# Side-chain changes in a minibinder against a cysteinyl-tRNA ligase anticodon binding domain

The binder covers a largely helical surface, rich in leucine and isoleucine and bordered by charged residues, on a bacterial cysteinyl-tRNA ligase anticodon binding domain-containing protein. It is a 73-residue minibinder that meets this surface with two helices and the loop between them.

Target sequence: MGQVLGLLPADYAELEEKGGGDLDALMQILIDIRNKLRKEKQFALADEIRDRLKQAGIELKDTPQGTEWKLV

Starting binder sequence: SSMLEQAKAALKKLLKITEKFKLRKRKRLVEEIMKDRSGVSEEDAEKIAKSIRRIMTVVPIAKDFLLRLIRNQ

Computed backbone of the complex, before any changes:
Amino acid sequence: MGQVLGLLPADYAELEEKGGGDLDALMQILIDIRNKLRKEKQFALADEIRDRLKQAGIELKDTPQGTEWKLV
Amino acid sequence: SSMLEQAKAALKKLLKITEKFKLRKRKRLVEEIMKDRSGVSEEDAEKIAKSIRRIMTVVPIAKDFLLRLIRNQ
Repeated sequence: MGQVLGLLPADYAELEEKGGGDLDALMQILIDIRNKLRKEKQFALADEIRDRLKQAGIELKDTPQGTEWKLV
Repeated sequence: SSMLEQAKAALKKLLKITEKFKLRKRKRLVEEIMKDRSGVSEEDAEKIAKSIRRIMTVVPIAKDFLLRLIRNQ
């Protein structure tokens, strides 16, 4: 029958894993932007990204291998 | 330039995510999930709704910074 939300069963399975691929994609976009800003020494703007993500319940972790994120 | 093209590609991806979840008001979201996925428990529907709401909370952040990049090119 017709689906009310238009989401596929695979979409629901991923969403049960705390956002799945869609959240990963959004976070990669933001981490890439933040990396560019830091490389250009626009640290205040890069910090704004981190601060707004923290207000949304997401913490960034800068490691030697790259920036990671987790839900809080 | 390459940065502008990357930002435009990221914006297209963001628009697809927005369209996928556009009808996600909190009051009705759990109900819609339970209608859409027969047999899902209310607890699991709440987890799914929470994930959708988090995605939609992050979307405007990404959009804001993508637009700032595009305007500064």

Every structure and binding outcome here is computed rather than measured. Each mutant is made from, and compared with, the best design so far, called the reference. Changes carry forward only when a mutant becomes the reference.

## Isoleucine 48 to serine, valine 58 to methionine

Binder Ile48 rests against target Tyr12, Leu15 and Glu16, and binder Val58 against target Leu26. Against the reference, the pair is predicted to bind far more weakly. No reliable pose emerges. Serine may give up hydrophobic packing, or methionine may crowd its site, but the effects cannot be separated.

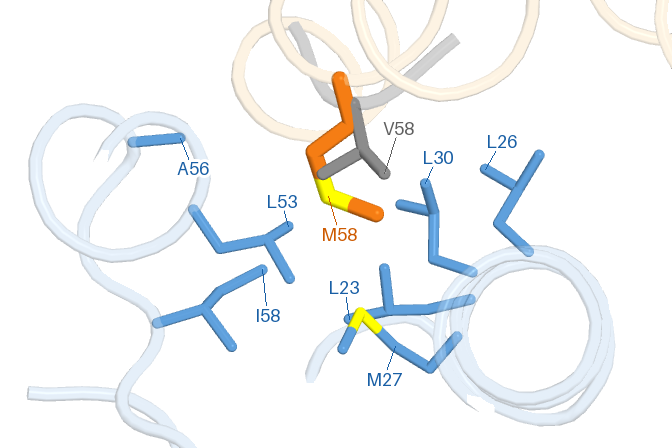
Valine 58 to methionine, laid onto the earlier pose near target Leu26 and Leu53, with the old side chain gray, the new one orange and target residues blue. The close-ups each come from a single predicted structure, whose polar contacts are dashed; only those that persist from model to model count as bonds in the text.

## Isoleucine 55 to phenylalanine

Ile55, in the binder's second helix, touches target Gly19 and Leu23. The phenylalanine mutant behaves in the prediction as a severely compromised binder. The ring reaches target Asp22, Leu23 and Leu26, while binder Ile17 loses target Leu26 and binder Phe21 loses target Asp22. In this setting, the ring appears to compete with first-helix residues for the same surface.

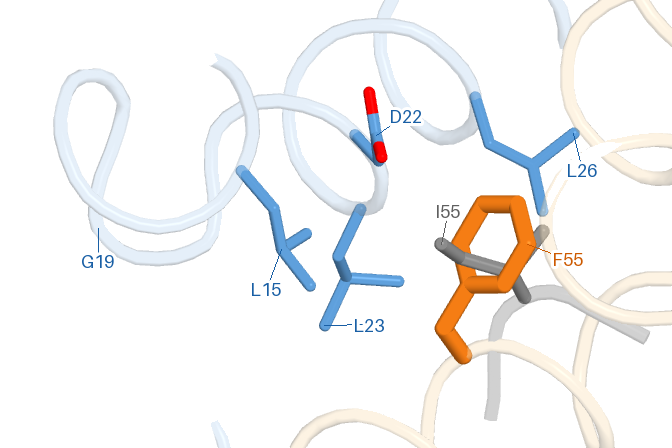
Isoleucine 55 to phenylalanine beside target Asp22, Leu23 and Leu26.

## Lysine 13 to arginine, alanine 62 to isoleucine

Binder Lys13 grazes target Ala25, and binder Ala62 sits on target Leu30. According to the prediction, these changes make the binder much worse at holding the target. Arg13 forms a salt bridge with target Asp22 and Ile62 adds target Leu26, but binder Lys20 loses target Leu7 and Asp11. Either larger side chain could disturb how the helices sit.

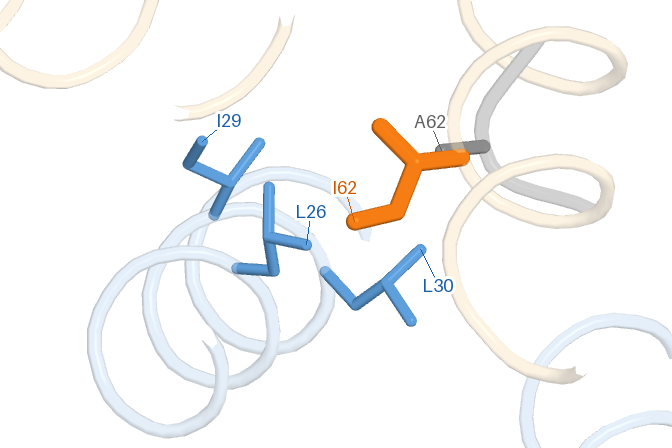
Alanine 62 to isoleucine beside target Leu26, Ile29 and Leu30.

## Arginine 24 to lysine, aspartate 36 to glutamate, arginine 37 to leucine, alanine 62 to valine

In the binder's loop, Asp36 hydrogen-bonds to target Val4 and Tyr12, and Arg37 pairs with target Glu16. Binder Ala62 touches target Leu30, while binder Arg24 has no steady partner. Predicted binding is about equivalent to that of the reference.

Lys24 and Glu36 hydrogen-bond to the target backbone at Leu5, Leu37 lies on target Tyr12, and Val62 meets target Leu26, Ile29 and Leu30. The lost salt bridge seems either dispensable or offset by these contacts.

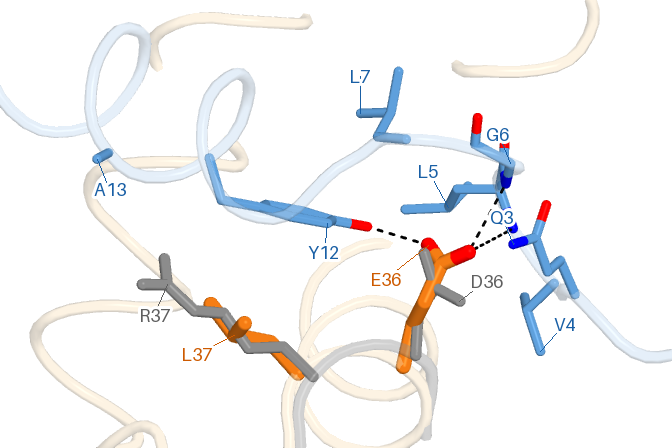
Aspartate 36 to glutamate and arginine 37 to leucine near target Leu5, Gly6 and Tyr12.

## Leucine 14 to glutamate, isoleucine 33 to histidine, isoleucine 55 to phenylalanine, valine 58 to methionine

Binder Leu14 and Val58 share target Leu26. Binder Ile33 touches target Leu5 and Tyr12, and binder Ile55 touches target Gly19 and Leu23. The mutant is modelled as a far poorer binder, with no dependable placement. A carboxylate facing a leucine is one plausible cost, and Phe55 alone is already unfavorable in this reference.

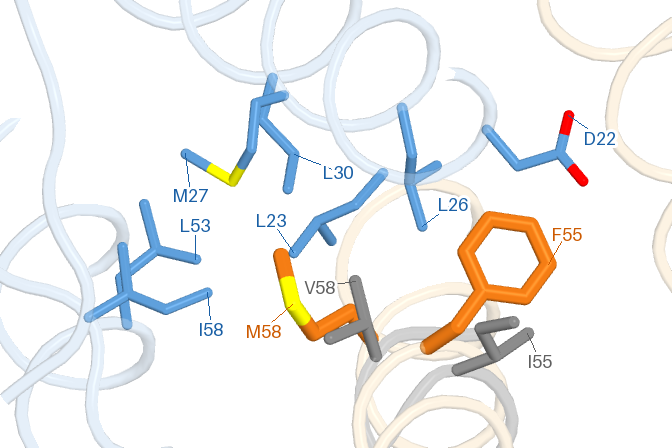
Valine 58 to methionine and isoleucine 55 to phenylalanine near target Leu23, Leu26 and Met27.

## Lysine 20 to arginine, phenylalanine 21 to lysine, arginine 24 to phenylalanine, proline 60 to tyrosine

Binder Lys20 forms salt bridges with target Asp11 and Asp22, and binder Phe21 covers target Leu7, Leu15 and Asp22. Binder Arg24 has no lasting contact, and binder Pro60 brushes target Arg52. The changes are predicted to make the binder worse at holding the target.

Arg20 only skims the surface, while Lys21 and Tyr60 find no partner. Phe24 reaches target Leu7, which probably does not repay the lost salt bridges and aromatic packing.

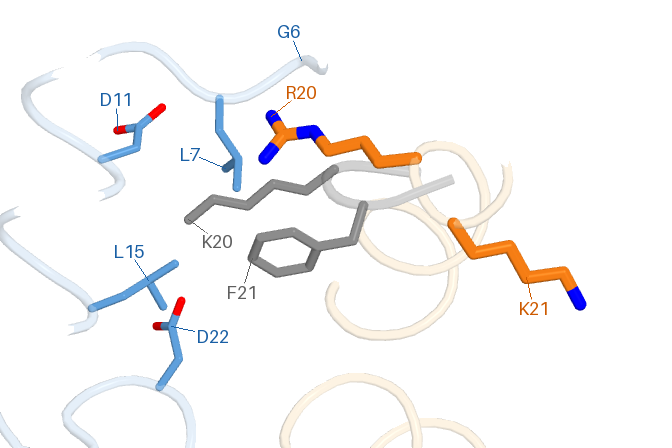
Lysine 20 to arginine and phenylalanine 21 to lysine near target Leu7, Asp11 and Asp22.

## Phenylalanine 65 to isoleucine

Phe65, late in the binder's second helix, spans target Ile33, Leu45, Glu48 and Ile49. Compared with the reference, isoleucine gives stronger predicted binding, and this mutant becomes the reference.

Ile65 keeps only target Ile49, but the start of the first helix gains contacts: binder Ser1, Met3 and Gln6 engage target Lys36, Leu37 and Asp32, respectively. Although some packing is lost elsewhere, the smaller hydrophobic side chain may let this end of the binder settle closer.

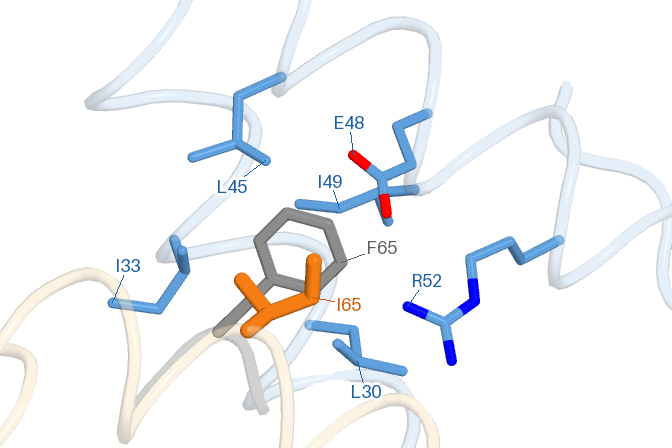
Phenylalanine 65 to isoleucine among target Ile33, Leu45, Glu48 and Ile49.

## Leucine 14 to lysine, arginine 37 to alanine

Binder Leu14 now lightly touches target Leu26 and Ile29, and binder Arg37 contacts target Tyr12 and Glu16. This mutant behaves as a badly compromised binder in the prediction. Lys14 lies against target Leu26, Ala37 loses the salt bridge, and the pose shifts, undoing the new contacts of binder Ser1, Met3 and Gln6. Because an earlier mutant tolerates losing that bridge, charge on a hydrophobic surface is the likelier cause.

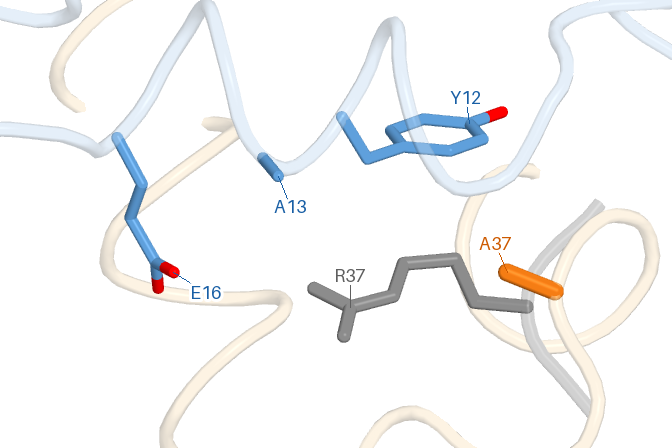
Arginine 37 to alanine near target Tyr12 and Glu16.

## Valine 58 to isoleucine, valine 59 to alanine

Binder Val58 contacts target Leu26 and Leu53, and binder Val59 just reaches target Leu26. According to the prediction, the changes leave the binder no better or worse at holding the target. Binder Ile58 adds target Met27 and Ile58, and binder Ala59 stays marginal. The site seems to accept an extra carbon with no net benefit in this pairing.

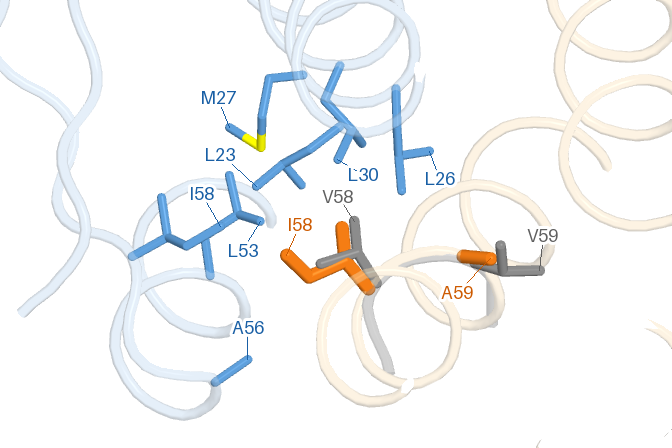
Valine 58 to isoleucine and valine 59 to alanine near target Leu26, Met27 and Leu53.

## Alanine 10 to leucine, leucine 14 to phenylalanine, isoleucine 52 to proline, isoleucine 55 to lysine

Binder Ala10 and Leu14 graze target Ile29, while binder Ile52 and Ile55 rest on target Leu15 and Leu23, respectively. Relative to the reference, predicted binding is far weaker, and the pose is unresolved. Proline may break the second helix and lysine brings charge to a nonpolar patch, though neither effect is isolated.

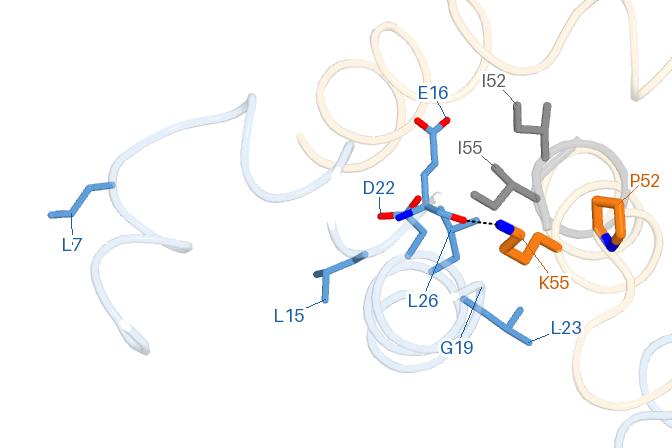
Isoleucine 55 to lysine and isoleucine 52 to proline near target Leu15 and Leu23.

## Serine 1 to threonine, aspartate 36 to methionine, arginine 37 to tyrosine, isoleucine 48 to methionine

The backbone of binder Ser1 hydrogen-bonds to target Lys36. Binder Asp36, Arg37 and Ile48 surround target Tyr12, with the aspartate also bonding to the target backbone. The mutant is modelled as roughly equivalent to the reference.

Thr1 keeps the backbone bond, Met36 touches target Leu5, and Met48 retains target Tyr12. Tyr37 covers target Leu5, Pro9 and Tyr12 and hydrogen-bonds to the backbone of target Leu7, perhaps balancing the polar contacts lost.

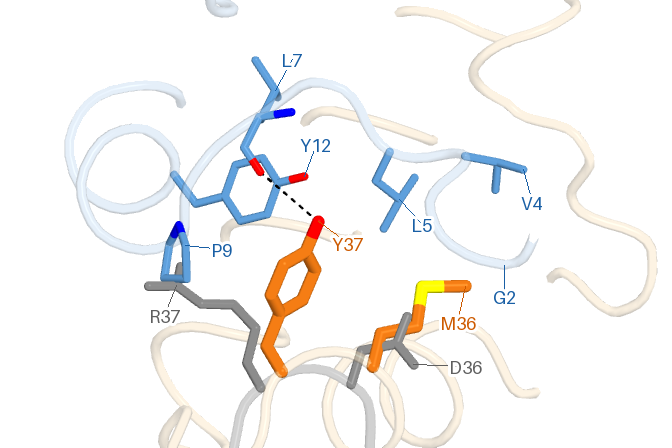
Aspartate 36 to methionine and arginine 37 to tyrosine near target Leu5, Pro9 and Tyr12, with the old binder laid onto the new pose.

## Lysine 47 to glutamate, arginine 68 to isoleucine

Binder Lys47 brushes target Leu15. Binder Arg68 forms a salt bridge with target Glu48, close to the like charge of target Arg52. The prediction has the changed binder holding the target less well. Glu47 makes no steady contact, Ile68 leans on target Arg52, and the pose shifts. Losing the bridge may cost more than relieving the repulsion gains.

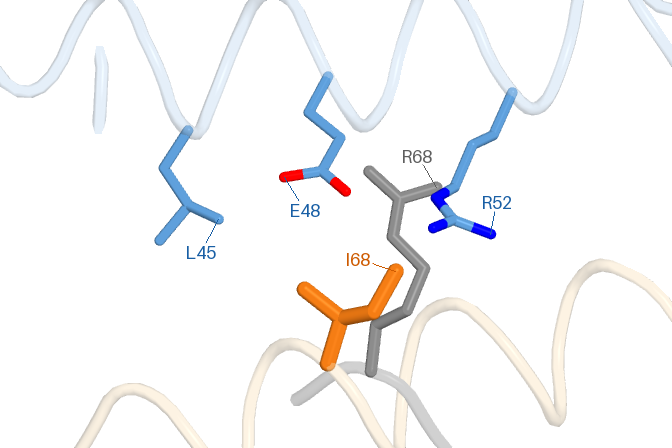
Arginine 68 to isoleucine near target Glu48 and Arg52, with the old binder laid onto the new pose.

## Isoleucine 55 to phenylalanine, with Ile65 present

Binder Ile55 touches target Leu23 in the current reference. Against that reference, phenylalanine gives about equivalent predicted binding. The ring again covers target Asp22, Leu23 and Leu26. Some contacts go, but binder Ala10 gains target Ile33 and binder Ile17 gains target Ala25. The large penalty seen alongside binder Phe65 is absent, suggesting that Ile65 seats the binder in a way that accommodates the ring.

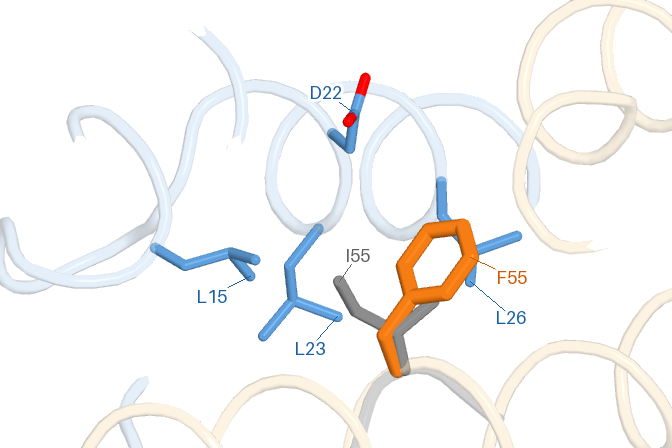
Isoleucine 55 to phenylalanine beside target Leu15, Asp22, Leu23 and Leu26.

## Phenylalanine 21 to leucine, glutamate 32 to leucine, aspartate 36 to glutamate, aspartate 64 to tyrosine

Binder Phe21 touches target Leu7, Leu15 and Asp22, binder Glu32 and Asp36 hold the target around Val4, and binder Asp64 pairs with target Arg52. The mutant behaves in the model as a greatly compromised binder. It adopts a different pose in which, of the changed residues, only Leu21 keeps a contact, with target Asp22. Removing the salt bridge or the ring may contribute, but the rearrangement obscures the cause.

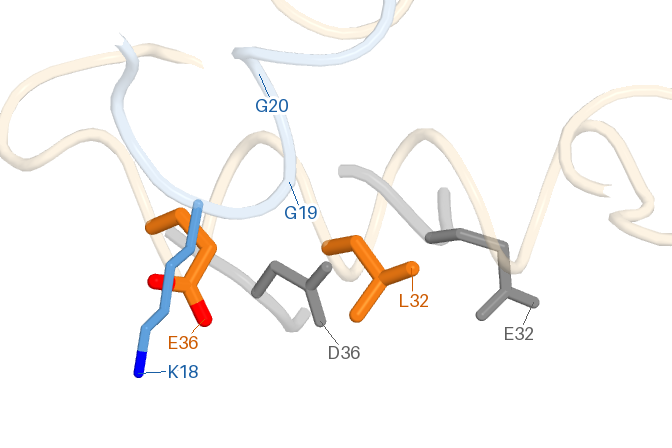
Aspartate 36 to glutamate and glutamate 32 to leucine with target Lys18, Gly19 and Gly20, the old binder laid onto the new pose.

## Glutamine 6 to alanine, lysine 13 to glutamate, lysine 22 to phenylalanine, isoleucine 55 to phenylalanine

Binder Gln6 contacts target Asp32, Ile33 and Lys36. Binder Lys13 and Ile55 touch target Ile29 and Leu23, respectively, and binder Lys22 has no steady partner. According to the prediction, these changes make the binder better at holding the target, and all four pass into the reference.

Ala6 keeps target Lys36, Glu13 keeps target Ile29, Phe55 meets target Asp22 and Leu26, and Phe22 stays off the interface. The pose shifts, and binder Met3, Ala10 and Ile17 gain target Glu40, Ile33 and Ala25, respectively. This first-helix packing may outweigh the loss of binder Lys20's bridge to target Asp11, though no single change can be credited.

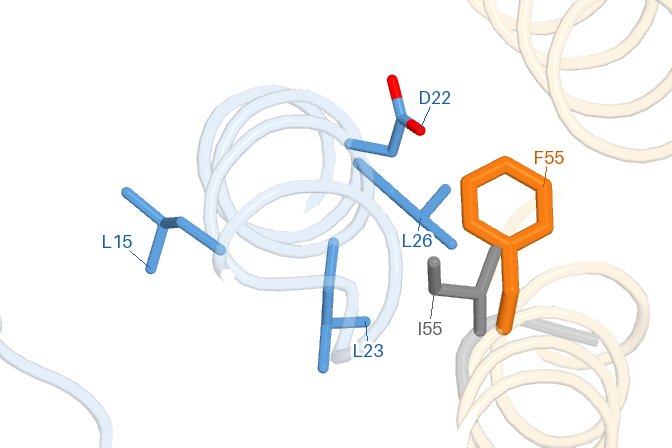
Isoleucine 55 to phenylalanine near target Asp22, Leu23 and Leu26.

## Leucine 69 to phenylalanine

Leu69, near the end of the binder's second helix, rests on target Leu45. Versus the reference, phenylalanine is predicted to bind far more weakly. The ring contacts target Leu37 instead, and binder Ile65 picks up target Glu48. The rigid ring may fit poorly where leucine sits, although these modest differences hardly explain so large a drop.

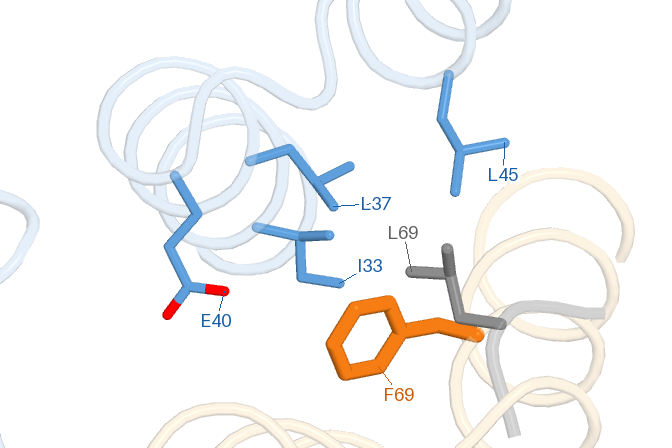
Leucine 69 to phenylalanine near target Leu37 and Leu45.

## Glutamate 32 to leucine, threonine 57 to serine

Binder Glu32 no longer has a steady target contact, and binder Thr57 lies against target Ala56. The mutant behaves as an improved binder in the prediction and becomes the reference. Leu32 also stays clear of the target, Ser57 only grazes target Ala56, and binder Arg54 gains a salt bridge with target Glu17. That bridge may help, but the changed residues' own contacts do not explain the gain.

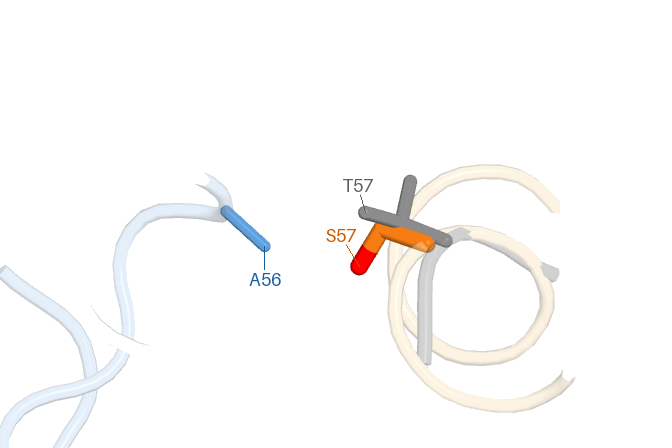
Threonine 57 to serine beside target Ala56.

## Glutamate 13 to glutamine, arginine 24 to glycine, isoleucine 61 to aspartate, arginine 68 to phenylalanine

Binder Glu13 touches target Ile29, and binder Ile61 lies on target Arg52 and Leu53. Binder Arg24 and Arg68 form salt bridges with target Asp22 and Glu48, respectively. The changes are predicted to leave the binder much worse at holding the target, with no trustworthy pose. Lost bridges, a flexible glycine within a helix and a carboxylate at a hydrophobic site could each contribute.

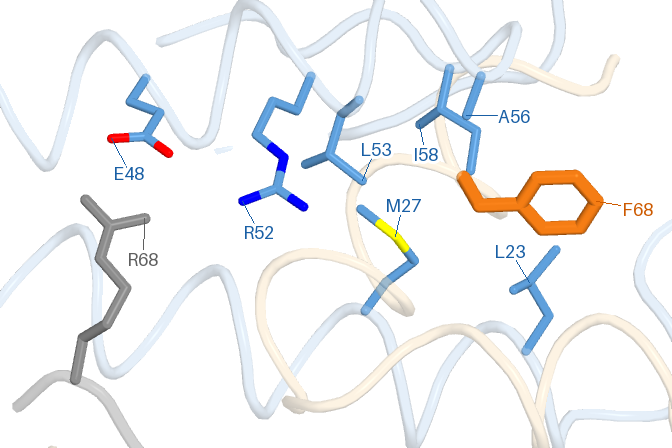
Arginine 68 to phenylalanine, laid onto the earlier pose near target Glu48 and Arg52.

## The final design and what the predictions favor

The best design is the mutant that adds glutamate 32 to leucine and threonine 57 to serine. It also carries Ala6, Glu13, Phe22, Phe55 and Ile65. It is predicted to bind far better than the starting design, with a confidently modelled interface.

Final binder sequence: SSMLEAAKAALKELLKITEKFFLRKRKRLVELIMKDRSGVSEEDAEKIAKSIRRFMSVVPIAKDILLRLIRNQ

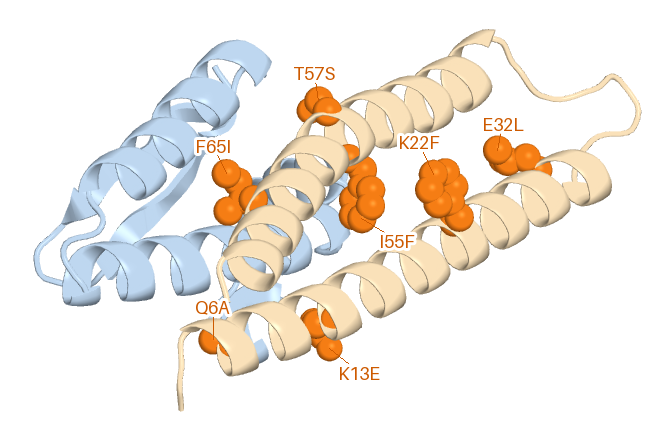
The final complex, with the target pale blue, the binder pale orange and side chains that differ from the start as orange spheres.

The predictions favor two helices laid over the target's hydrophobic band of Leu23, Leu26, Ile29, Leu30, Ile33, Leu45, Ile49 and Leu53. Binder Ala10, Ile17, Phe55, Val58, Ile61, Ala62, Ile65, Leu66 and Leu69 carry this packing, and binder Met3 extends it to target Leu37. Fit appears to matter more than bulk: isoleucine at binder position 65 and leucine at 69 are each preferred to phenylalanine. Phenylalanine at 55 is accepted only in designs with Ile65. Valine or isoleucine serves at 58, and alanine or valine at 62.

Around the band, the favored design pairs opposite charges, with binder Arg24, Arg54, Asp64 and Arg68 facing target Asp22, Glu17, Arg52 and Glu48, respectively. Binder loop positions 36 and 37 tolerate several substitutions and lie outside the final interface.

On the less certain evidence of combined changes, the predictions disfavor charge at binder positions 14, 55 and 61, methionine at 58, isoleucine at 62, new proline or glycine within the helices, and removal of the salt bridges at 64 and 68.